The target was a nucleotidyltransferase domain-containing protein from a Spirochaetaceae bacterium.

Target sequence: MSGDTTVVVSDEFRADVERAIEVLRSEGAKEIYVFGSIVEPESQRSPSDLDLAVSGLPPERFFHVHGVLLGELEHEFDLVDLDQDSRFVRALREWGTLERVG

Starting nanobody (numbered sequentially, like the target): EVQLVESGGGLVQAGESLRLSCAASGSTSSYRMQGWYRQPPGKQREGVAAIFRPGEEYYAESVKGRFAISKANAKNTVYLQMNSLRPEDTAVYYCKVEVKRNEYWGQGTQVTVSS

The two are predicted to dock like this:
């Protein structure tokens, strides 16, 4: 994986990432990642979504955090809890490109 | 505009079960989230159970093991199976969906659990 690709985002997209970090940290998240089209070279067509992944977030806070992000972020987003035991999460951890942002 | 129609609420005894349904207009394949919230008397609305894209189910701690969310995409309907109901589950239950950055709510259905 020579020459790791740095995600190129608009200022608005970067602002959403920074806001998401603030919200997730304040609710106890340990690790915060972006993934999907924003971090994958073959998906560099204009990304319209912010794909976020988090670990360490208390599960009872997930509904609240999701609602806060819905109100505060400018872009469409998905939030994935990496602590869930699911096929998607396993695949994301094994084969996906997760870039830590917080 | 997404229209949501809840059904299945009512009055039951503690320990009994209810199944809520929420039928949505249009295709549900574009929904980022489909789920249920509730507002207990005198309290703020709280999340109960939801399916977040790409299919991850989440439950409030107070309902884990008792409630189960499911969906039938061919019917554009999401269900909440509520077992072992307790008086503290008494609330107005609202269906919610998220499409893009917008949220849509049903009118709510009352669930009352008596001891």
């Amino acid at each position: 994986m020579s020459g790791d690709t740095t995600v190129v985002v608009s200022d608005e997209f970067r602002a959403d990432v920074e806001r998401a970090i603030e919200v997730l940290r304040s609710e106890g998240a340990k690790e915060i990642y972006v993934f999907g089209s924003i971090v994958e070279p073959e998906s560099q067509r204009s990304p319209s979504d912010l794909d976020l992944a988090v670990s360490g977030l208390p599960p009872e806070r997930f509904f609240h955090v999701h609602g806060v992000l819905l109100g505060e972020l400018e872009h469409e987003f998905d939030l994935v809890d990496l602590d869930q035991d699911s096929r998607f999460v396993r695949a994301l951890r094994e084969w996906g490109t997760l870039e830590r942002v917080g | 505009e997404v229209q949501l129609v809840e059904s299945g609420g009512g009055l039951v005894q503690a320990g009994e079960s209810l199944r809520l349904s929420c039928a949505a207009s249009g295709s549900t394949s574009s929904y980022r989230m489909q789920g249920w919230y509730r507002q207990p008397p005198g309290k703020q609305r709280e999340g109960v159970a939801a399916i977040f894209r790409p299919g991850e189910e989440y439950y409030a701690e107070s309902v884990k093991g008792r409630f189960a969310i499911s969906k039938a995409n061919a019917k554009n309907t999401v269900y909440l199976q509520m077992n072992s109901l307790r008086p503290e589950d008494t609330a107005v239950y609202y269906c919610k969906v998220e499409v893009k950055r917008n949220e849509y709510w049903g009118q709510g259905t009352q669930v009352t659990v008596s001891s």

All structures and effects on binding were predicted by computation, and none was measured experimentally.

## Round 1: E98→D

Binder E98, in CDR3, hydrogen-bonded to target H66 and packed against L70. Owing to E98→D, the complex was predicted to weaken, and the starting design remained the running best. D98 only grazed both residues. Aspartate retained the charge but, being one methylene shorter, probably lacked the reach.

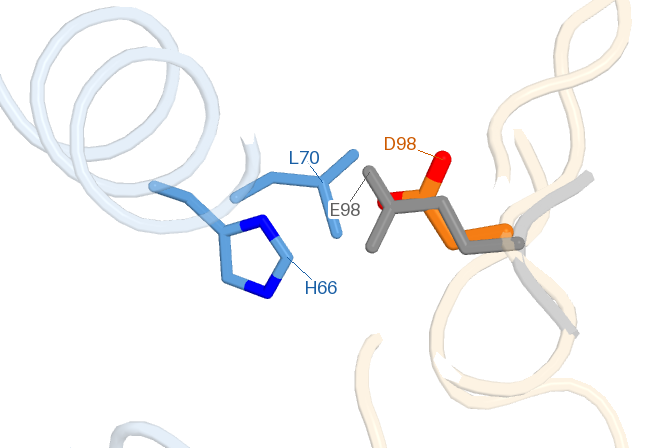
E98→D beside target H66 and L70, with the old side chain in gray, the new one in orange and target residues in blue. Throughout, dashed lines are the polar contacts of just the one model drawn; the description keeps to bonds found in a majority of the models.

## Round 2: R101→G

In CDR3, R101 lay against target E74, H75 and E76 and hydrogen-bonded to the backbone of L73 and E74. The R101→G change seemed to hurt predicted binding and was discarded. G101 made only marginal contact with target L70 and E76, and binder K100 lost its packing on E76. Removing the side chain probably left this acidic loop uncovered and CDR3 more flexible.

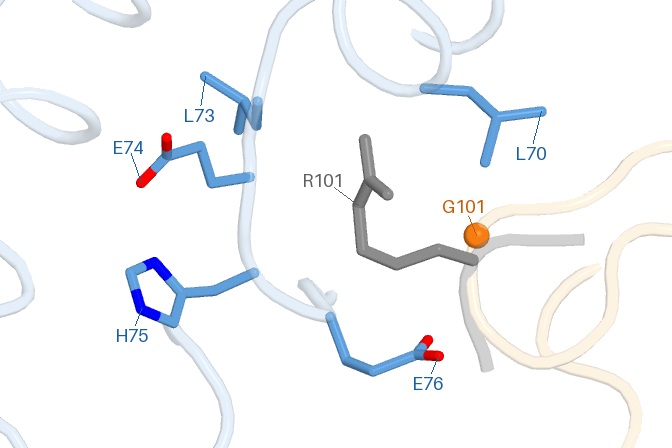
R101→G with target L70 and L73 to E76.

## Round 3: F52→H

F52, in CDR2, packed against the target's helical residues F62, F63 and H66. With F52→H in place, the modelled binder appeared to underperform the running best. H52 instead hydrogen-bonded to target D78, while binder R53 lost its salt bridge to target D49. The polar ring may have disturbed its neighbors by taking a new partner.

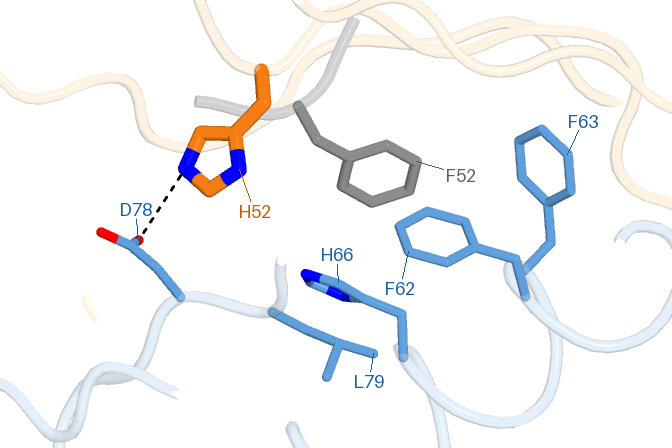
F52→H with target F62, F63, H66, D78 and L79.

## Round 4: E98→W

The E98→W variant, which replaced the glutamate touching target H66 and L70, was compared with the running best. Its predicted binding was judged far worse. No reliable binding geometry emerged, so new contacts could not be assigned. The bulky indole may not have fitted against the target helix.

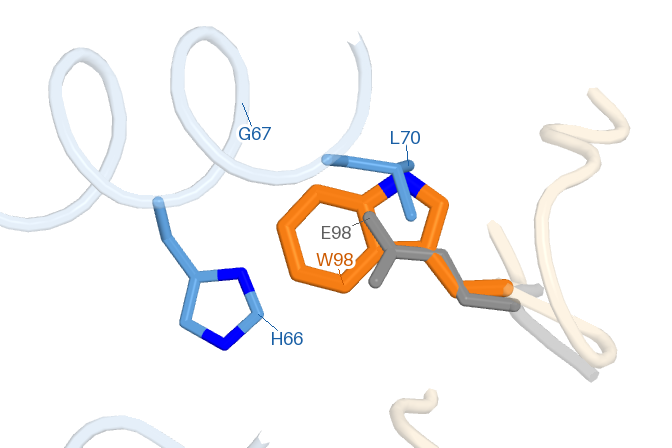
E98→W with target H66, G67 and L70.

## Round 5: E103→K

E103, in CDR3, rested against target L70. For E103→K, binding was predicted to be weakened relative to the running best. K103 still packed against L70, although binder R101 no longer packed against target E76. The contacts did not clearly explain the decline; the charge reversal may have unsettled a loop already carrying K100 and R101.

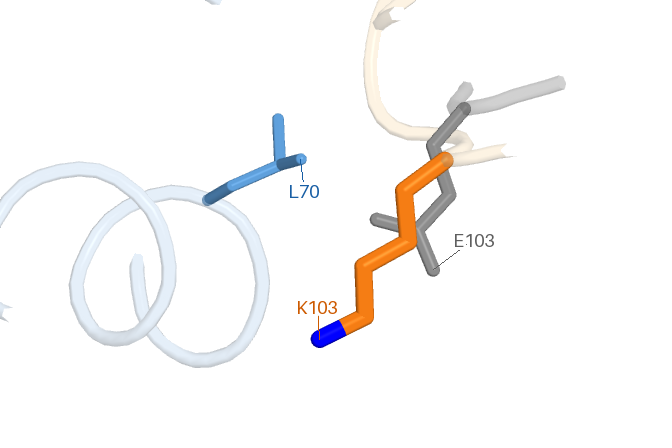
E103→K beside target L70.

## Round 6: A50→V/F52→S

In CDR2, A50 touched target F63, and F52 touched F62, F63 and H66. After A50→V/F52→S, the complex was predicted to hold about as well as before, and the pair was not adopted. V50 kept the F63 contact, whereas S52 had no stable partner. Binder M33 now packed against target F62 and H66 and, together with the larger valine, may have compensated for the missing ring.

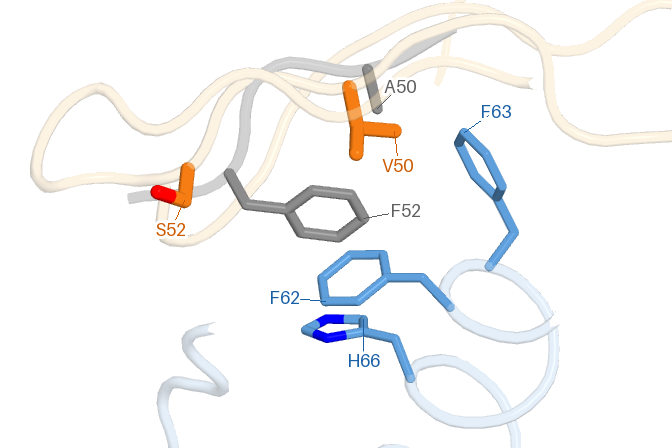
A50→V/F52→S with target F62, F63 and H66.

## Round 7: E98→G/R101→I

E98 engaged target H66 and L70, while R101 ran along the target loop from L73 to E76. The E98→G/R101→I change seemed to impair computed binding. G98 made no lasting contact, I101 only brushed the loop, and binder R32 lost a hydrogen bond to the backbone of target F77. The CDR3 grip had probably loosened, although the two replacements could not be assessed separately.

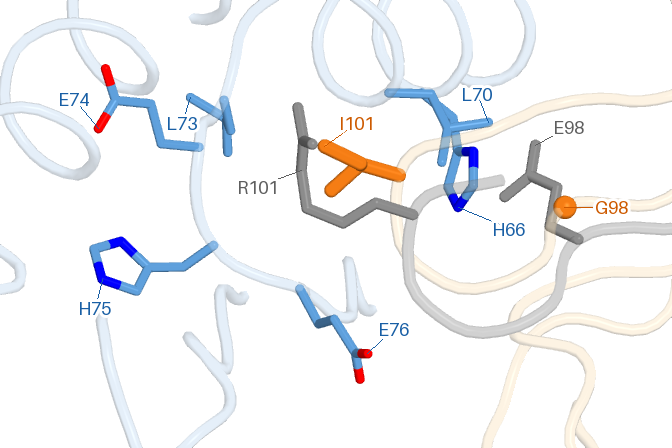
E98→G/R101→I with target H66, L70 and L73 to E76.

## Round 8: A50→G/E98→K

A50 packed against target F63, and E98 was the hydrogen-bond partner of target H66. With A50→G/E98→K in place, the binder was predicted to fall far below the running best. The model found no dependable arrangement of the complex. Lysine could not accept a hydrogen bond as glutamate could, and glycine removed a packing methyl group; either might have contributed.

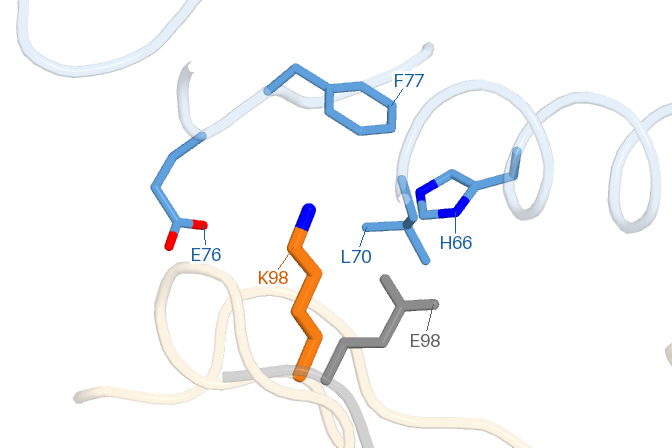
E98→K with target H66, L70, E76 and F77.

## Round 9: R53→T/K96→V

R53, in CDR2, formed salt bridges with target D49 and D78, whereas K96, in CDR3, only skimmed target L70. The R53→T/K96→V variant was set against the running best, and its predicted binding was judged much poorer. It could not be placed on the target with confidence. Loss of the salt bridges was a plausible cause, but K96 might also have supported CDR3.

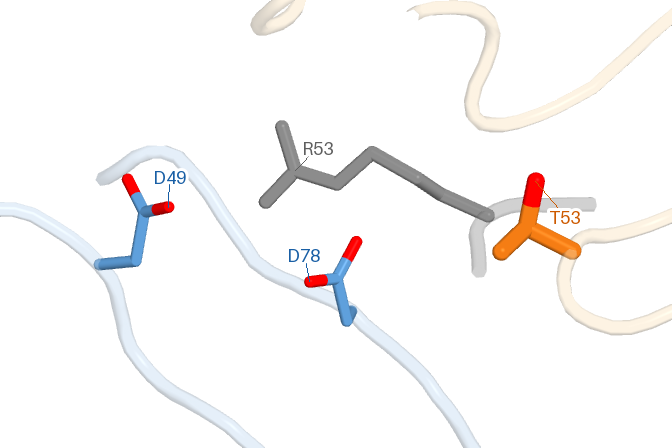
R53→T with target D49 and D78.

## Round 10: R32→D/Y59→F

R32, in CDR1, formed salt bridges with target D49, E76 and D78 and hydrogen-bonded to the F77 backbone. Y59, in CDR2, scarcely reached target F63. For R32→D/Y59→F, predicted binding was greatly weakened, and no trustworthy complex was obtained. Repulsion between D32 and the target's acidic cluster was the likeliest explanation, though that replacement was not tested alone.

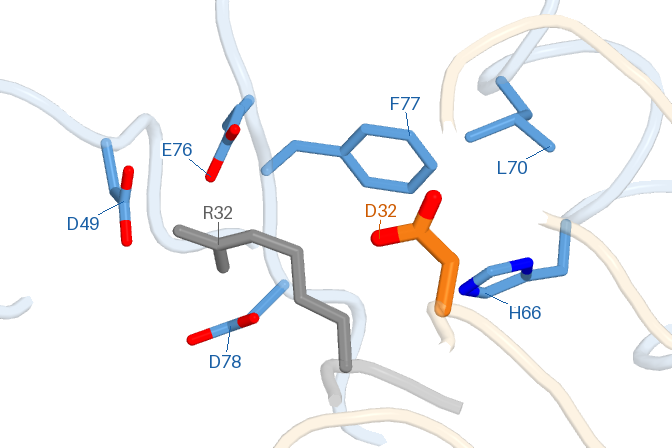
R32→D with target D49, H66, L70, E76, F77 and D78.

## Round 11: R32→I

This round replaced only R32, the binder residue bridging target D49, E76 and D78. Owing to R32→I, the modelled complex weakened, leaving the starting design as the running best. I32 formed no salt bridges and merely grazed target H66 and F77. A short hydrocarbon side chain was presumably a poor partner for these carboxylates.

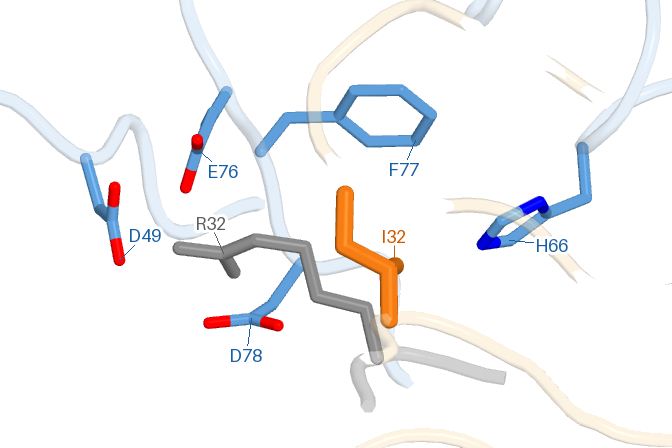
R32→I with target D49, H66, E76, F77 and D78.

## Round 12: P54→M/K96→N

P54, in CDR2, packed against target F88, and K96 lay at the fringe of target L70. The P54→M/K96→N change seemed to hurt predicted binding severely. Without a credible bound structure, the cause remained unresolved. Both variants that altered K96 had fared very badly, hinting at a structural role, but each carried a second replacement.

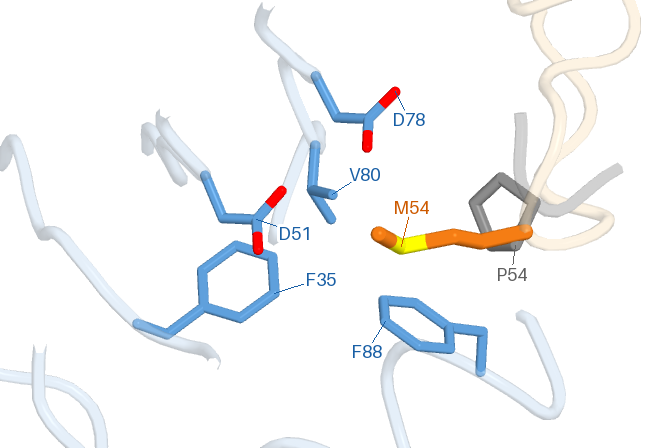
P54→M with target F35, D51, D78, V80 and F88.

## Round 13: P54→Y

P54, whose packing partner was target F88, was now replaced alone. With P54→Y in place, the binder was predicted to outbind the running best, and this variant took over that role. Y54 packed against target F35, D51, D78 and F88 and hydrogen-bonded to D51. The ring probably filled a partly aromatic recess that proline had left open, outweighing lost contacts such as the hydrogen bond from binder E56 to target S86.

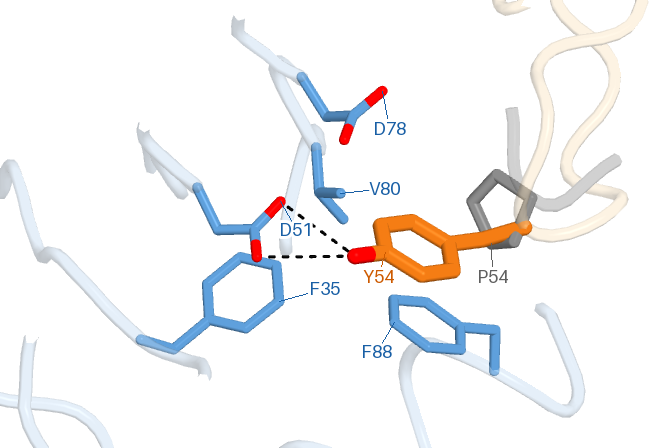
P54→Y with target F35, D51, D78, V80 and F88.

## Round 14: E56→Q/Y58→H

In CDR2 of the Y54 design, E56 sat loosely near target L79, V80 and S86. Y58 packed against target F62, F63, D81 and Q84 and hydrogen-bonded to the D81 backbone. The E56→Q/Y58→H variant was compared with the running best; its predicted binding was judged better, and both replacements were carried forward.

Q56 now hydrogen-bonded to the D81 backbone and packed against D81 and Q84, while H58 retained packing on F62, F63 and D81. Binder Y54 also reached target V80, and the backbone of binder E57 hydrogen-bonded to target Q84. Removing a negative charge near D81 and shrinking the adjacent ring may have let CDR2 settle closer, but neither effect was isolated.

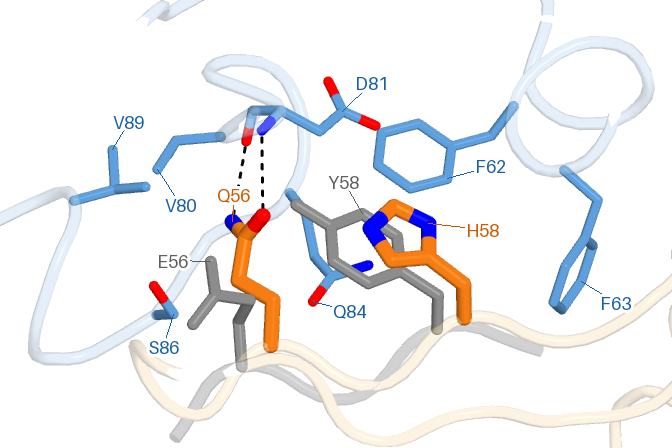
E56→Q/Y58→H with target F62, F63, V80, D81, Q84, S86 and V89.

## Round 15: Y54→F

Y54 packed against target F35, D51, D78, V80 and F88 and hydrogen-bonded to D51. For Y54→F, predicted binding was essentially unchanged relative to the running best, so tyrosine was retained. F54 preserved the packing without the hydrogen bond, suggesting that the ring supplied most of the benefit.

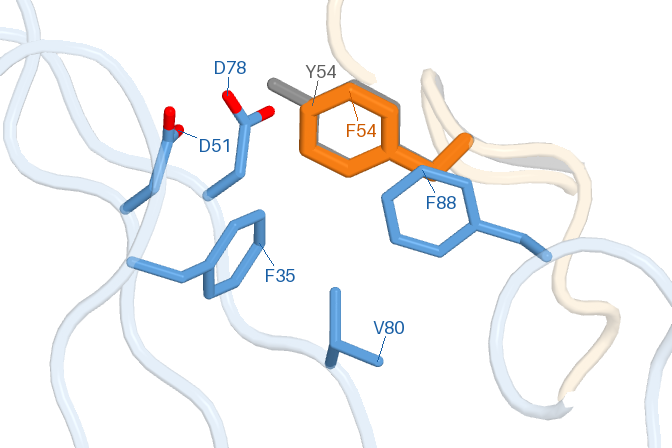
Y54→F with target F35, D51, D78, V80 and F88.

## Round 16: R32→K

In the running best, R32 still formed salt bridges with target D49, E76 and D78. After R32→K, the complex was predicted to remain about as stable as before, and arginine was kept. K32 reproduced those salt bridges. Together with round 11, this suggested that a long, positively charged side chain mattered more than the guanidinium group itself.

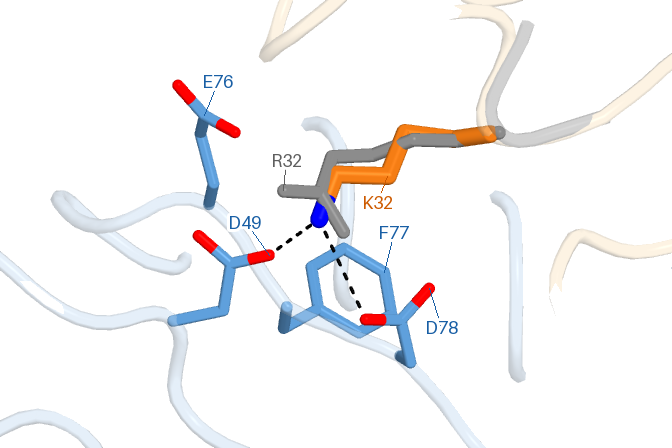
R32→K with target D49, E76, F77 and D78.

## Round 17: Y59→T/R101→I

Y59 hardly contacted target F63, while R101 packed against target E74, H75 and E76 and hydrogen-bonded to the E74 backbone. The Y59→T/R101→I change seemed to do little to predicted binding and was not adopted. T59 remained peripheral, and I101 packed only against E76. Arginine thus appeared dispensable in this background, perhaps because isoleucine, unlike glycine, retained some packing, or because the remodelled CDR2 compensated.

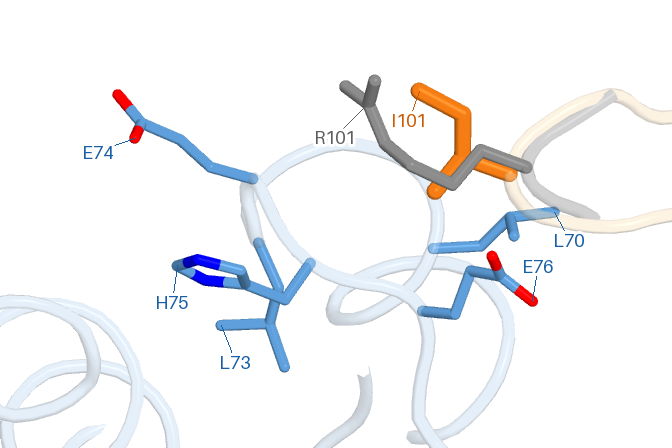
R101→I with target L70 and L73 to E76.

## Final design and target preferences

The best design overall carried P54→Y/E56→Q/Y58→H. It was predicted to bind far better than the starting nanobody, with a confidently modelled interface.

Final sequence: EVQLVESGGGLVQAGESLRLSCAASGSTSSYRMQGWYRQPPGKQREGVAAIFRYGQEHYAESVKGRFAISKANAKNTVYLQMNSLRPEDTAVYYCKVEVKRNEYWGQGTQVTVSS

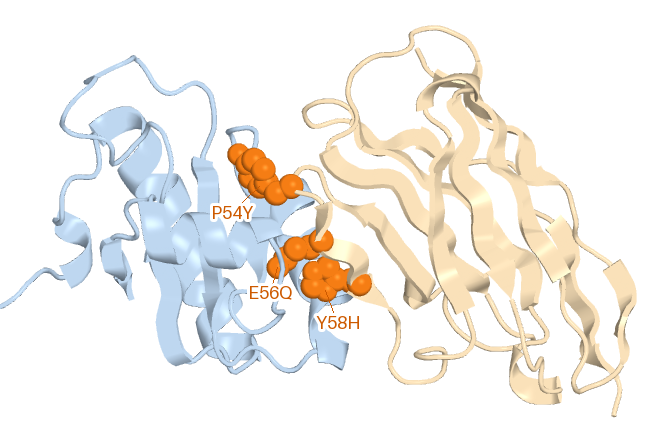
The final complex, with the target in pale blue, the binder in pale orange and side chains differing from the start as orange spheres.

The predictions favored positive charge against the target's acidic cluster of D49, E76 and D78: arginine or lysine at binder position 32, alongside R53, which was never replaced alone. They favored an aromatic ring at binder position 54, either tyrosine or phenylalanine, to fill the recess around target F35, V80 and F88. Near target D81 and Q84, they favored the neutral glutamine and smaller histidine ring of binder Q56 and H58, tested only as a pair.

Along the target helix, the favored design covered F62, F63 and H66 with binder Y37, A50, F52 and H58, although serine at 52 was tolerated together with valine at 50. Glutamate at binder position 98, long enough to reach target H66, was preferred to every alternative tried.

The predictions argued against a hydrophobic or acidic residue at binder position 32, histidine at 52, shorter or bulkier residues at 98, glycine at 101 and lysine at 103. They also suggested caution with K96, despite its minimal contact with the target.